Substitutions in a nanobody against actin-related protein 2/3 complex subunit 5

The surface covered by this nanobody was mainly helical, a patch of leucine, isoleucine and methionine side chains set among a tyrosine, a histidine and lysines. It belongs to actin-related protein 2/3 complex subunit 5 from Triparma, and the sequence used may represent a single domain. Every structure and binding effect described here was predicted by computation, not measured.

Target sequence: MSSEEEISAAVNARKGKVAGMLSGDKTSALRVALTDPPVTSKNPDTKAINCNTVGDVITAVGESDIDSVIEKLEMAECDILMKYIYKLLGDTSHSDKSGVMLKWHAKLLKKTGMGSIVRSMTDRKTV

Starting nanobody: EVQLVESGGGVVQPGGSLRLSCVASRITSSMKIMAWYRQTPGNQRDWLATIIKSGATAYADSVKGRFTVSRDNAKNTVYLQMNSLRPEDTALYYCRDDWNGYWGQGTLVTVSS

Modelled complex:
């Protein structure tokens, strides 16, 4: 089990790596952002950093590209992404981006079906 | 604990309209993310529409332009306005609190001539 300091370091390193990738291959940026989510962290600020990192990627993806990005994700990555989308939708500090999040929500459900919603909400490993 | 009660289902002819209601108990629900689903016999439940607390919405392609989800936060109620109904819309319709994971019991919609 990683220490809180190790988790925070990994999350901040991931944020920086993703930021550098946003001018390029956004599918790869998203997959990096979804890697090793800080589910064991006890610090909500650490969790929020990675959530915002995911949010930055999905808002940077153009609407016409969303389907092609989702097509390249593995089902496990889709489940993690669904957790982040729900967290972003439920967080009032992201209300100005809810339209983008709802587009991703709808398109992701088209691929995953309702099963992803059930899995993401019953899983105790919270992002 | 959240309890969701759907109503408004019935029999309607093709091209007709129905308005479904979903009333949420207020014990633990904030109604942050509410959604409508439907289920035909022998199949999984299909997502139709989502509405979040701010009123922003999303729709499945199969119902976009025909169905409208709305909410009245003062009444803890979510609505589904269904227009231009088709026989393939025949299903048991469920409201779900997607944030908390609670389902309603469903209301039956039959579209038949």
């Amino acid at each position: 089990m990683s220490s809180e300091e190790e988790i925070s370091a990994a999350v901040n390193a991931r944020k920086g790596k993703v930021a550098g990738m946003l001018s390029g291959d956004k599918t790869s940026a998203l997959r990096v952002a979804l890697t090793d989510p800080p589910v064991t962290s006890k610090n909500p600020d650490t969790k929020a950093i990675n959530c915002n990192t995911v949010g930055d990627v999905i808002t940077a993806v153009g609407e016409s590209d969303i389907d092609s990005v989702i097509e390249k994700l593995e089902m496990a990555e889709c489940d993690i992404l669904m957790k982040y989308i729900y967290k972003l939708l439920g967080d009032t500090s992201h209300s100005d981006k809810s339209g983008v999040m709802l587009k991703w929500h709808a398109k992701l459900l088209k691929k995953t079906g309702m099963g992803s919603i059930v899995r993401s909400m019953t899983d105790r490993k919270t992002v | 604990e959240v309890q969701l009660v759907e109503s408004g289902g019935g029999v309607v002819q093709p091209g007709g309209s129905l308005r479904l209601s979903c009333v949420a108990s207020r014990i633990t629900s904030s109604m942050k993310i509410m959604a409508w689903y439907r289920q035909t016999p022998g199949n999984q439940r299909d997502w139709l529409a989502t509405i979040i607390k701010s009123g922003a919405t999303a729709y499945a392609d199969s119902v976009k332009g025909r169905f409208t989800v709305s909410r009245d936060n003062a009444k803890n109620t979510v609505y589904l306005q269904m227009n231009s109904l088709r026989p393939e819309d025949t299903a048991l319709y469920y409201c779900r609190d997607d944030w908390n994971g609670y389902w309603g019991q469903g209301t039956l919609v039959t579209v038949s001539s």

Residues are numbered sequentially along each chain, not by an antibody convention. At the start, the binder's framework covered much of the hydrophobic patch: Trp47 lay against the target's His105, Ala106 and Leu109, Tyr37 against Met114 and Ile117, and Arg45 and Trp103 against Met114. Framework Asp61 formed a salt bridge with the target's Lys110, while the three CDR loops reached the target between Tyr86 and His105. Each trial altered the nanobody and was compared with the current lead, the best design up to that point.

1. Thr50→Arg and Ala56→Phe, both in CDR2, together gave a poorer predicted binder. Thr50 had packed against the target's His105 and hydrogen-bonded to it, whereas Ala56 only grazed the target's Ser98 and Leu102. The variant could not be placed on the target with confidence. Both new side chains are much larger and may have crowded the interface, but their effects could not be separated.

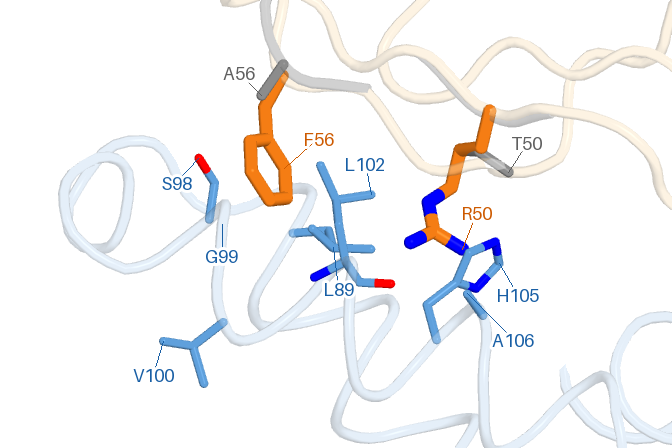
Thr50→Arg and Ala56→Phe, laid onto the earlier design's pose near the target's Ser98, Leu102 and His105, with old side chains in gray, new ones in orange and target residues in blue. In every panel, a dashed line is a polar contact in that particular model; the discussion ignores those that don't recur across predictions.

2. Asp98→Asn in CDR3 made the nanobody a poorer predicted binder. The aspartate had rested against the target's Tyr86 and formed a hydrogen bond with it, and no reliable pose emerged for the variant. Asparagine is nearly the same size but neutral, which suggests that the charged carboxylate, a strong hydrogen-bond acceptor, mattered here.

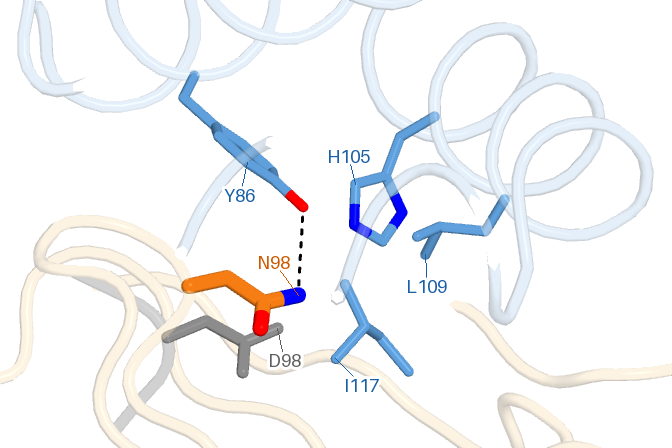
Asp98→Asn, with the target's Tyr86, His105, Leu109 and Ile117.

3. With Trp99→Arg, also in CDR3, the result was a poorer predicted binder. The tryptophan had lain over the target's Gly90, but the arginine variant's position was uncertain. One possible cause is the introduction of a positive charge near the target's Lys87.

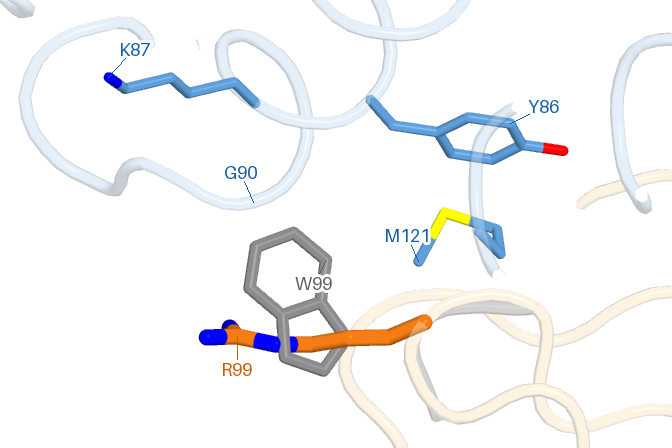
Trp99→Arg, laid onto the earlier design's pose beside the target's Tyr86, Lys87, Gly90 and Met121.

4. Thr57→Ser in CDR2 produced a far better predicted binder, which became the current lead. Both threonine and serine made only glancing contact with the target's Leu102, so the contacts do not explain the gain. Serine keeps the hydroxyl but lacks threonine's branching methyl group, and this may have let the loop settle more favorably.

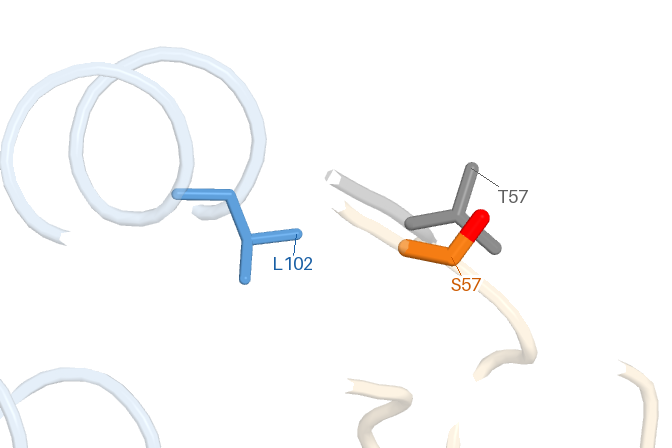
Thr57→Ser, with the target's Leu102.

5. Ile33→Val in CDR1, combined with Ser57→Val in CDR2, yielded a far poorer predicted binder. Ile33 had packed against the target's Tyr86 and Leu89, and Ser57 had brushed its Leu102. No dependable model of the new complex was obtained. Valine shortened the hydrophobic side chain at 33, and at 57 it restored branching while removing the hydroxyl. Either change could have been responsible.

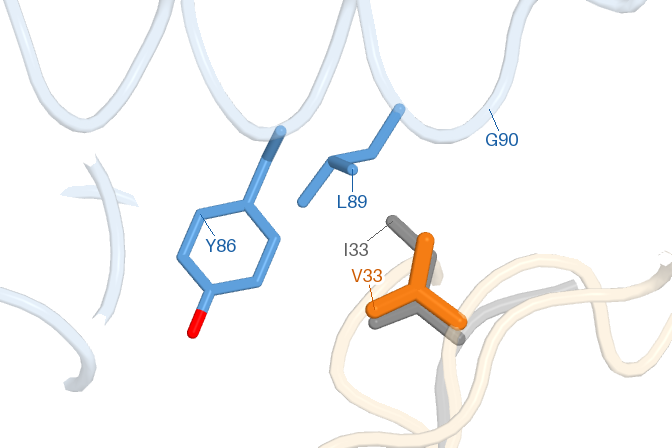
Ile33→Val, with the target's Tyr86, Leu89 and Gly90.

6. The pairing of Lys32→Gly in CDR1 with Ser57→Asp was a far poorer predicted binder than the current lead. The original residues had only skimmed the target, at Gly90 and Leu102 respectively, yet the variant had no well-defined pose. Glycine may have loosened CDR1, or aspartate may have put an unfavorable charge beside the target's leucine. The trial did not distinguish between these possibilities.

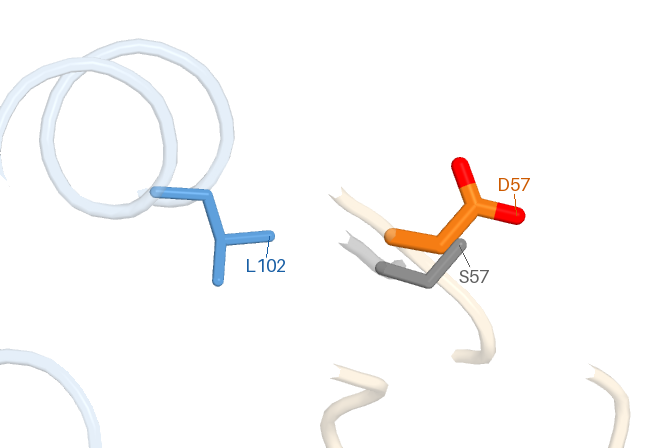
Ser57→Asp, with the target's Leu102.

7. Thr50→Ser and Tyr59→Phe, made together in CDR2, left a far poorer predicted binder. Thr50 had engaged the target's His105 through packing and a hydrogen bond, while Tyr59 lay just within reach of the target's Ala106. The variant's placement was unreliable. These substitutions removed only a methyl group and a hydroxyl, so the interface seemed sensitive to fine detail, although neither loss could be singled out.

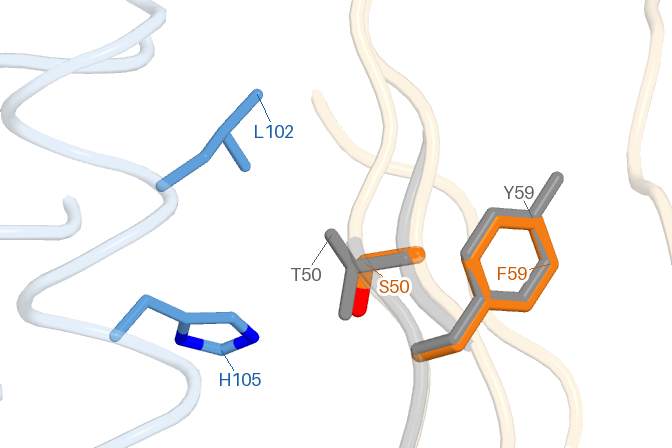
Thr50→Ser and Tyr59→Phe, laid onto the earlier design's pose with the target's Leu102 and His105.

8. Lys53→Tyr in CDR2 and Asn100→Asp in CDR3 gave a better predicted binder, and both were carried into the new lead. Lys53 had made no consistent contact. Tyr53 packed against the target's Gly90 and Thr92 and hydrogen-bonded to the backbone of its Asp91, reaching a loop next to the helical patch. Tyrosine suits such a site because it combines a flat packing face with a polar tip. Position 100 had no lasting contact before or after. The tyrosine is therefore the likelier source of the gain, but neither substitution was tested alone.

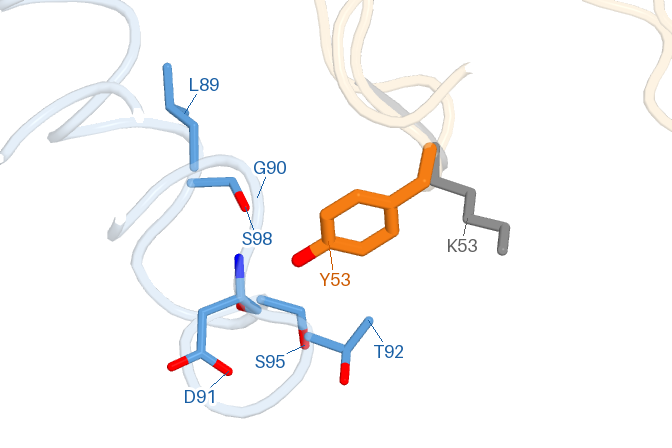
Lys53→Tyr, with the target's Gly90, Asp91, Thr92 and nearby residues.

9. After Ile33→Leu, the nanobody was a far poorer predicted binder. Isoleucine had fitted against the target's Tyr86 and Leu89, whereas the leucine variant could not be positioned convincingly. The two residues are isomers that branch at different carbons, so this site probably depended on side-chain shape as well as hydrophobicity.

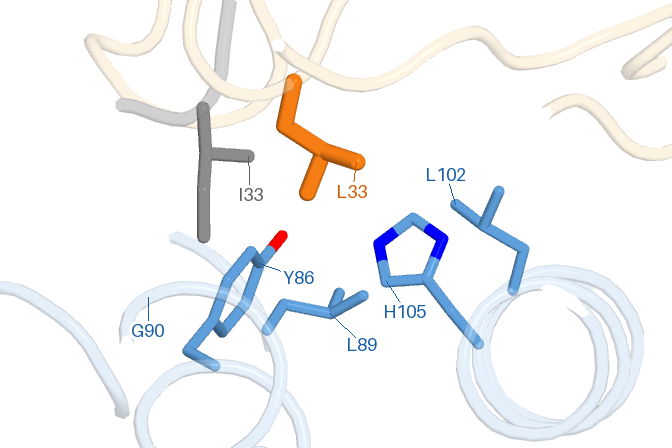
Ile33→Leu, with the target's Tyr86, Leu89, Gly90, Leu102 and His105.

10. Lys32→Arg gave neither a better nor a poorer predicted binder to any clear degree, and the lysine was kept. Where lysine had only grazed the target's Gly90, arginine packed against it and hydrogen-bonded to its backbone. The added contact brought no evident benefit, perhaps because restraining a long, flexible side chain and displacing water offset it.

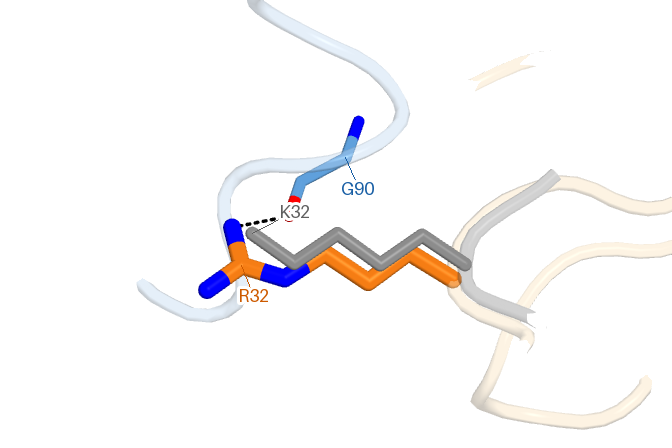
Lys32→Arg, with the target's Gly90.

11. Asp98→Tyr resulted in a far poorer predicted binder. The new ring still packed against the target's Tyr86, but the aspartate's hydrogen bond to that residue was gone. Taken with trial 2, this suggests that the position called for a compact, negatively charged acceptor, which neither a neutral amide nor an aromatic ring could replace.

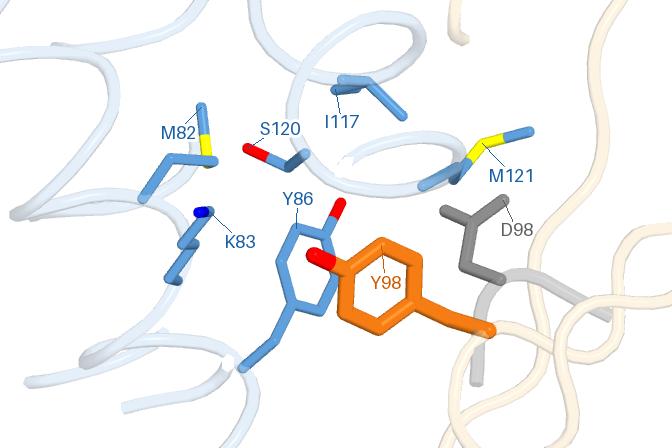
Asp98→Tyr, with the target's Tyr86, Lys83, Ile117 and Met121.

12. The Ala56→Gly variant was a poorer predicted binder. Position 56 remained in marginal contact with the target's Leu102, but its neighbors in CDR2 were affected. The binder's Ile52 gained packing against Leu102, while its Tyr53 lost both the packing against the target's Gly90 and Thr92 and the hydrogen bond to the Asp91 backbone. Glycine allows more backbone freedom, so the alanine may have helped hold CDR2 in a shape that presented the tyrosine.

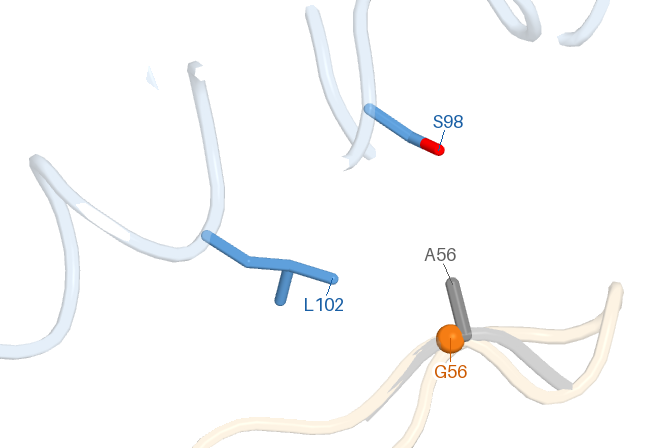
Ala56→Gly, with the target's Ser98 and Leu102.

13. From Thr50→Tyr came a far poorer predicted binder. The threonine had been packed and hydrogen-bonded against the target's His105, and no trustworthy pose was found with tyrosine in its place. Although tyrosine also carries a hydroxyl, its ring was probably too large for the space. Arginine, serine and tyrosine had now all appeared here in poorer predicted binders, consistent with a close fit around threonine, though only tyrosine was tested alone.

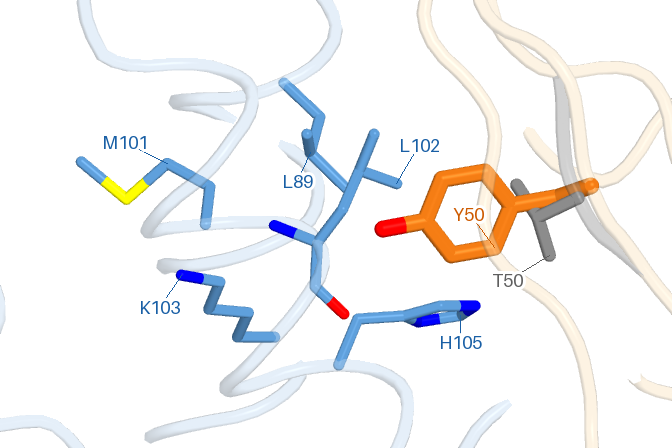
Thr50→Tyr, laid onto the earlier design's pose near the target's Leu89, Leu102 and His105.

14. Ser54→Asn in CDR2 made a better predicted binder and was retained in the current lead. Serine had formed no regular contact, whereas the longer asparagine hydrogen-bonded to the target's Ser98. An amide can both donate and accept hydrogen bonds, and its extra reach plausibly accounted for the gain. The binder's Thr50 also began to pack against the target's Leu102 and lost its hydrogen bond to His105, so that bond was apparently dispensable.

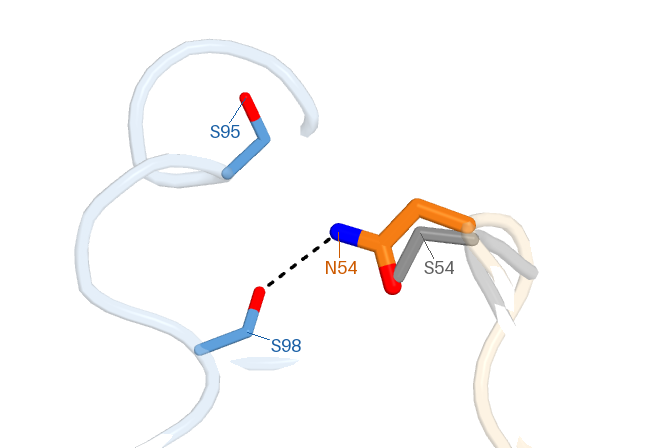
Ser54→Asn, with the target's Ser95 and Ser98.

15. Tyr53→Leu turned the current lead into a poorer predicted binder. By this stage the tyrosine lay against the target's Gly90, Asp91, Thr92 and Ser95, with its hydrogen bond to the Asp91 backbone intact. Leucine retained only a faint contact with Thr92, and the binder's Thr50 no longer packed against the target's Leu102. A shorter, purely aliphatic side chain seemed unable to span this polar loop, supporting a real contribution from the tyrosine.

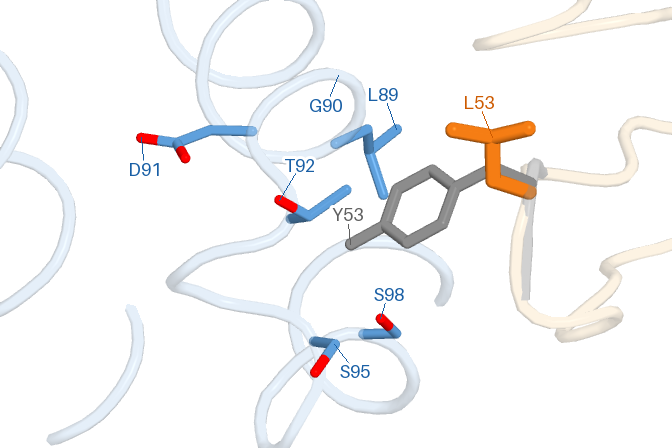
Tyr53→Leu, with the target's Gly90, Asp91, Thr92 and Ser95.

16. Together, Tyr53→Arg and Ala56→Pro gave a far poorer predicted binder. The tyrosine had covered the target's loop around Asp91, and the alanine had lightly touched the target's Ser98 and Leu102. Where the variant would sit was unclear. Arginine may have been a poor substitute for the aromatic ring, or proline may have distorted CDR2, and both effects could have contributed.

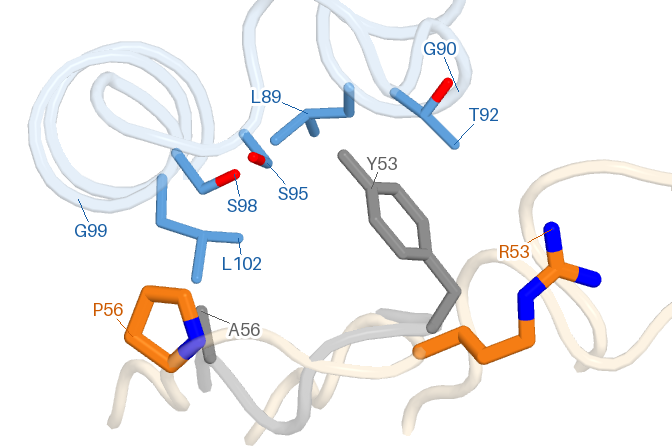
Tyr53→Arg and Ala56→Pro, with the target's Gly90, Thr92, Ser95, Ser98 and Leu102.

17. Trp99→Asn left the nanobody about as good a predicted binder as before, and the current lead kept its tryptophan. The indole had packed against the target's Lys87 and Gly90, while asparagine only skirted the target's Gly90 and Met121. That packing evidently added little. The result of trial 3 may therefore have reflected arginine's charge or length more than the loss of tryptophan, although the two trials began from different leads.

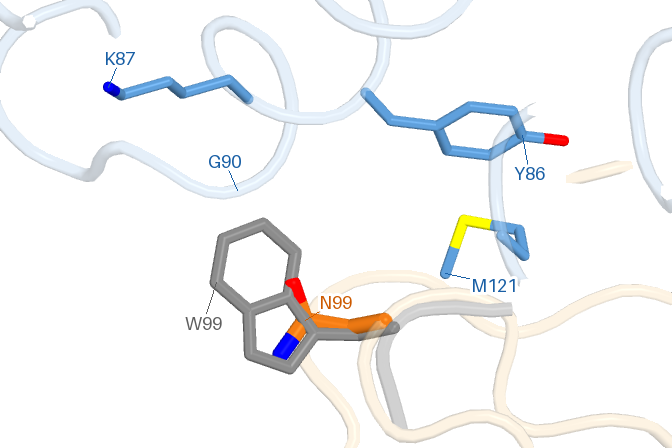
Trp99→Asn, with the target's Tyr86, Lys87, Gly90 and Met121.

The best design overall was the lead from trial 14, carrying Lys53→Tyr, Ser54→Asn, Thr57→Ser and Asn100→Asp. It was a far better predicted binder than the starting nanobody, and its interface was modelled with confidence.

Final nanobody: EVQLVESGGGVVQPGGSLRLSCVASRITSSMKIMAWYRQTPGNQRDWLATIIYNGASAYADSVKGRFTVSRDNAKNTVYLQMNSLRPEDTALYYCRDDWDGYWGQGTLVTVSS

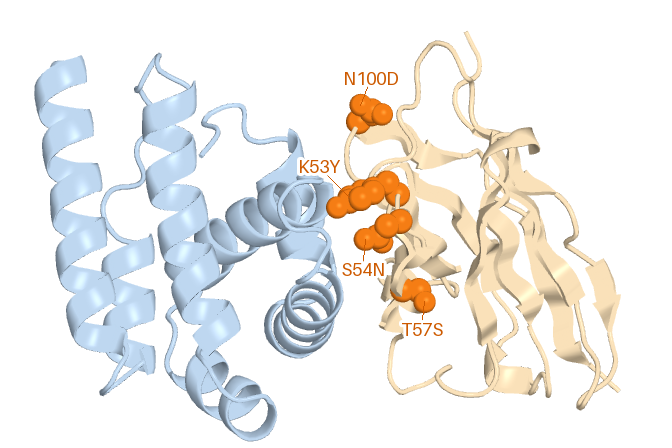
The whole final complex, with the target in pale blue, the binder in pale orange and the side chains that differ from the start as orange spheres.

For this target, the predictions favored closely fitted side chains on the helices: isoleucine at binder position 33 against the target's Tyr86, Leu89 and Gly90, threonine at 50 against its Leu102 and His105, and aspartate at 98 hydrogen-bonded to its Tyr86. Toward the polar edge, they favored tyrosine at 53 to cover the target's Asp91 loop and asparagine at 54 to reach its Ser98. Alanine at 56 and serine at 57 were preferred despite little contact, possibly because they shaped CDR2.

The binder's Tyr37, Trp47 and Trp103 covered the hydrophobic surface around the target's Leu109, Met114 and Ile117, its Ile52 and Ala58 met the target's Leu89 and Leu102, and its Asp61 paired with the target's Lys110. None of these was varied, so their importance is inferred from the models alone. Binder position 32 tolerated arginine, and 99 tolerated asparagine. The predictions weighed against leucine at 33 or 53, a bulky ring at 50, glycine at 56, replacement of the carboxylate at 98, and arginine at 99.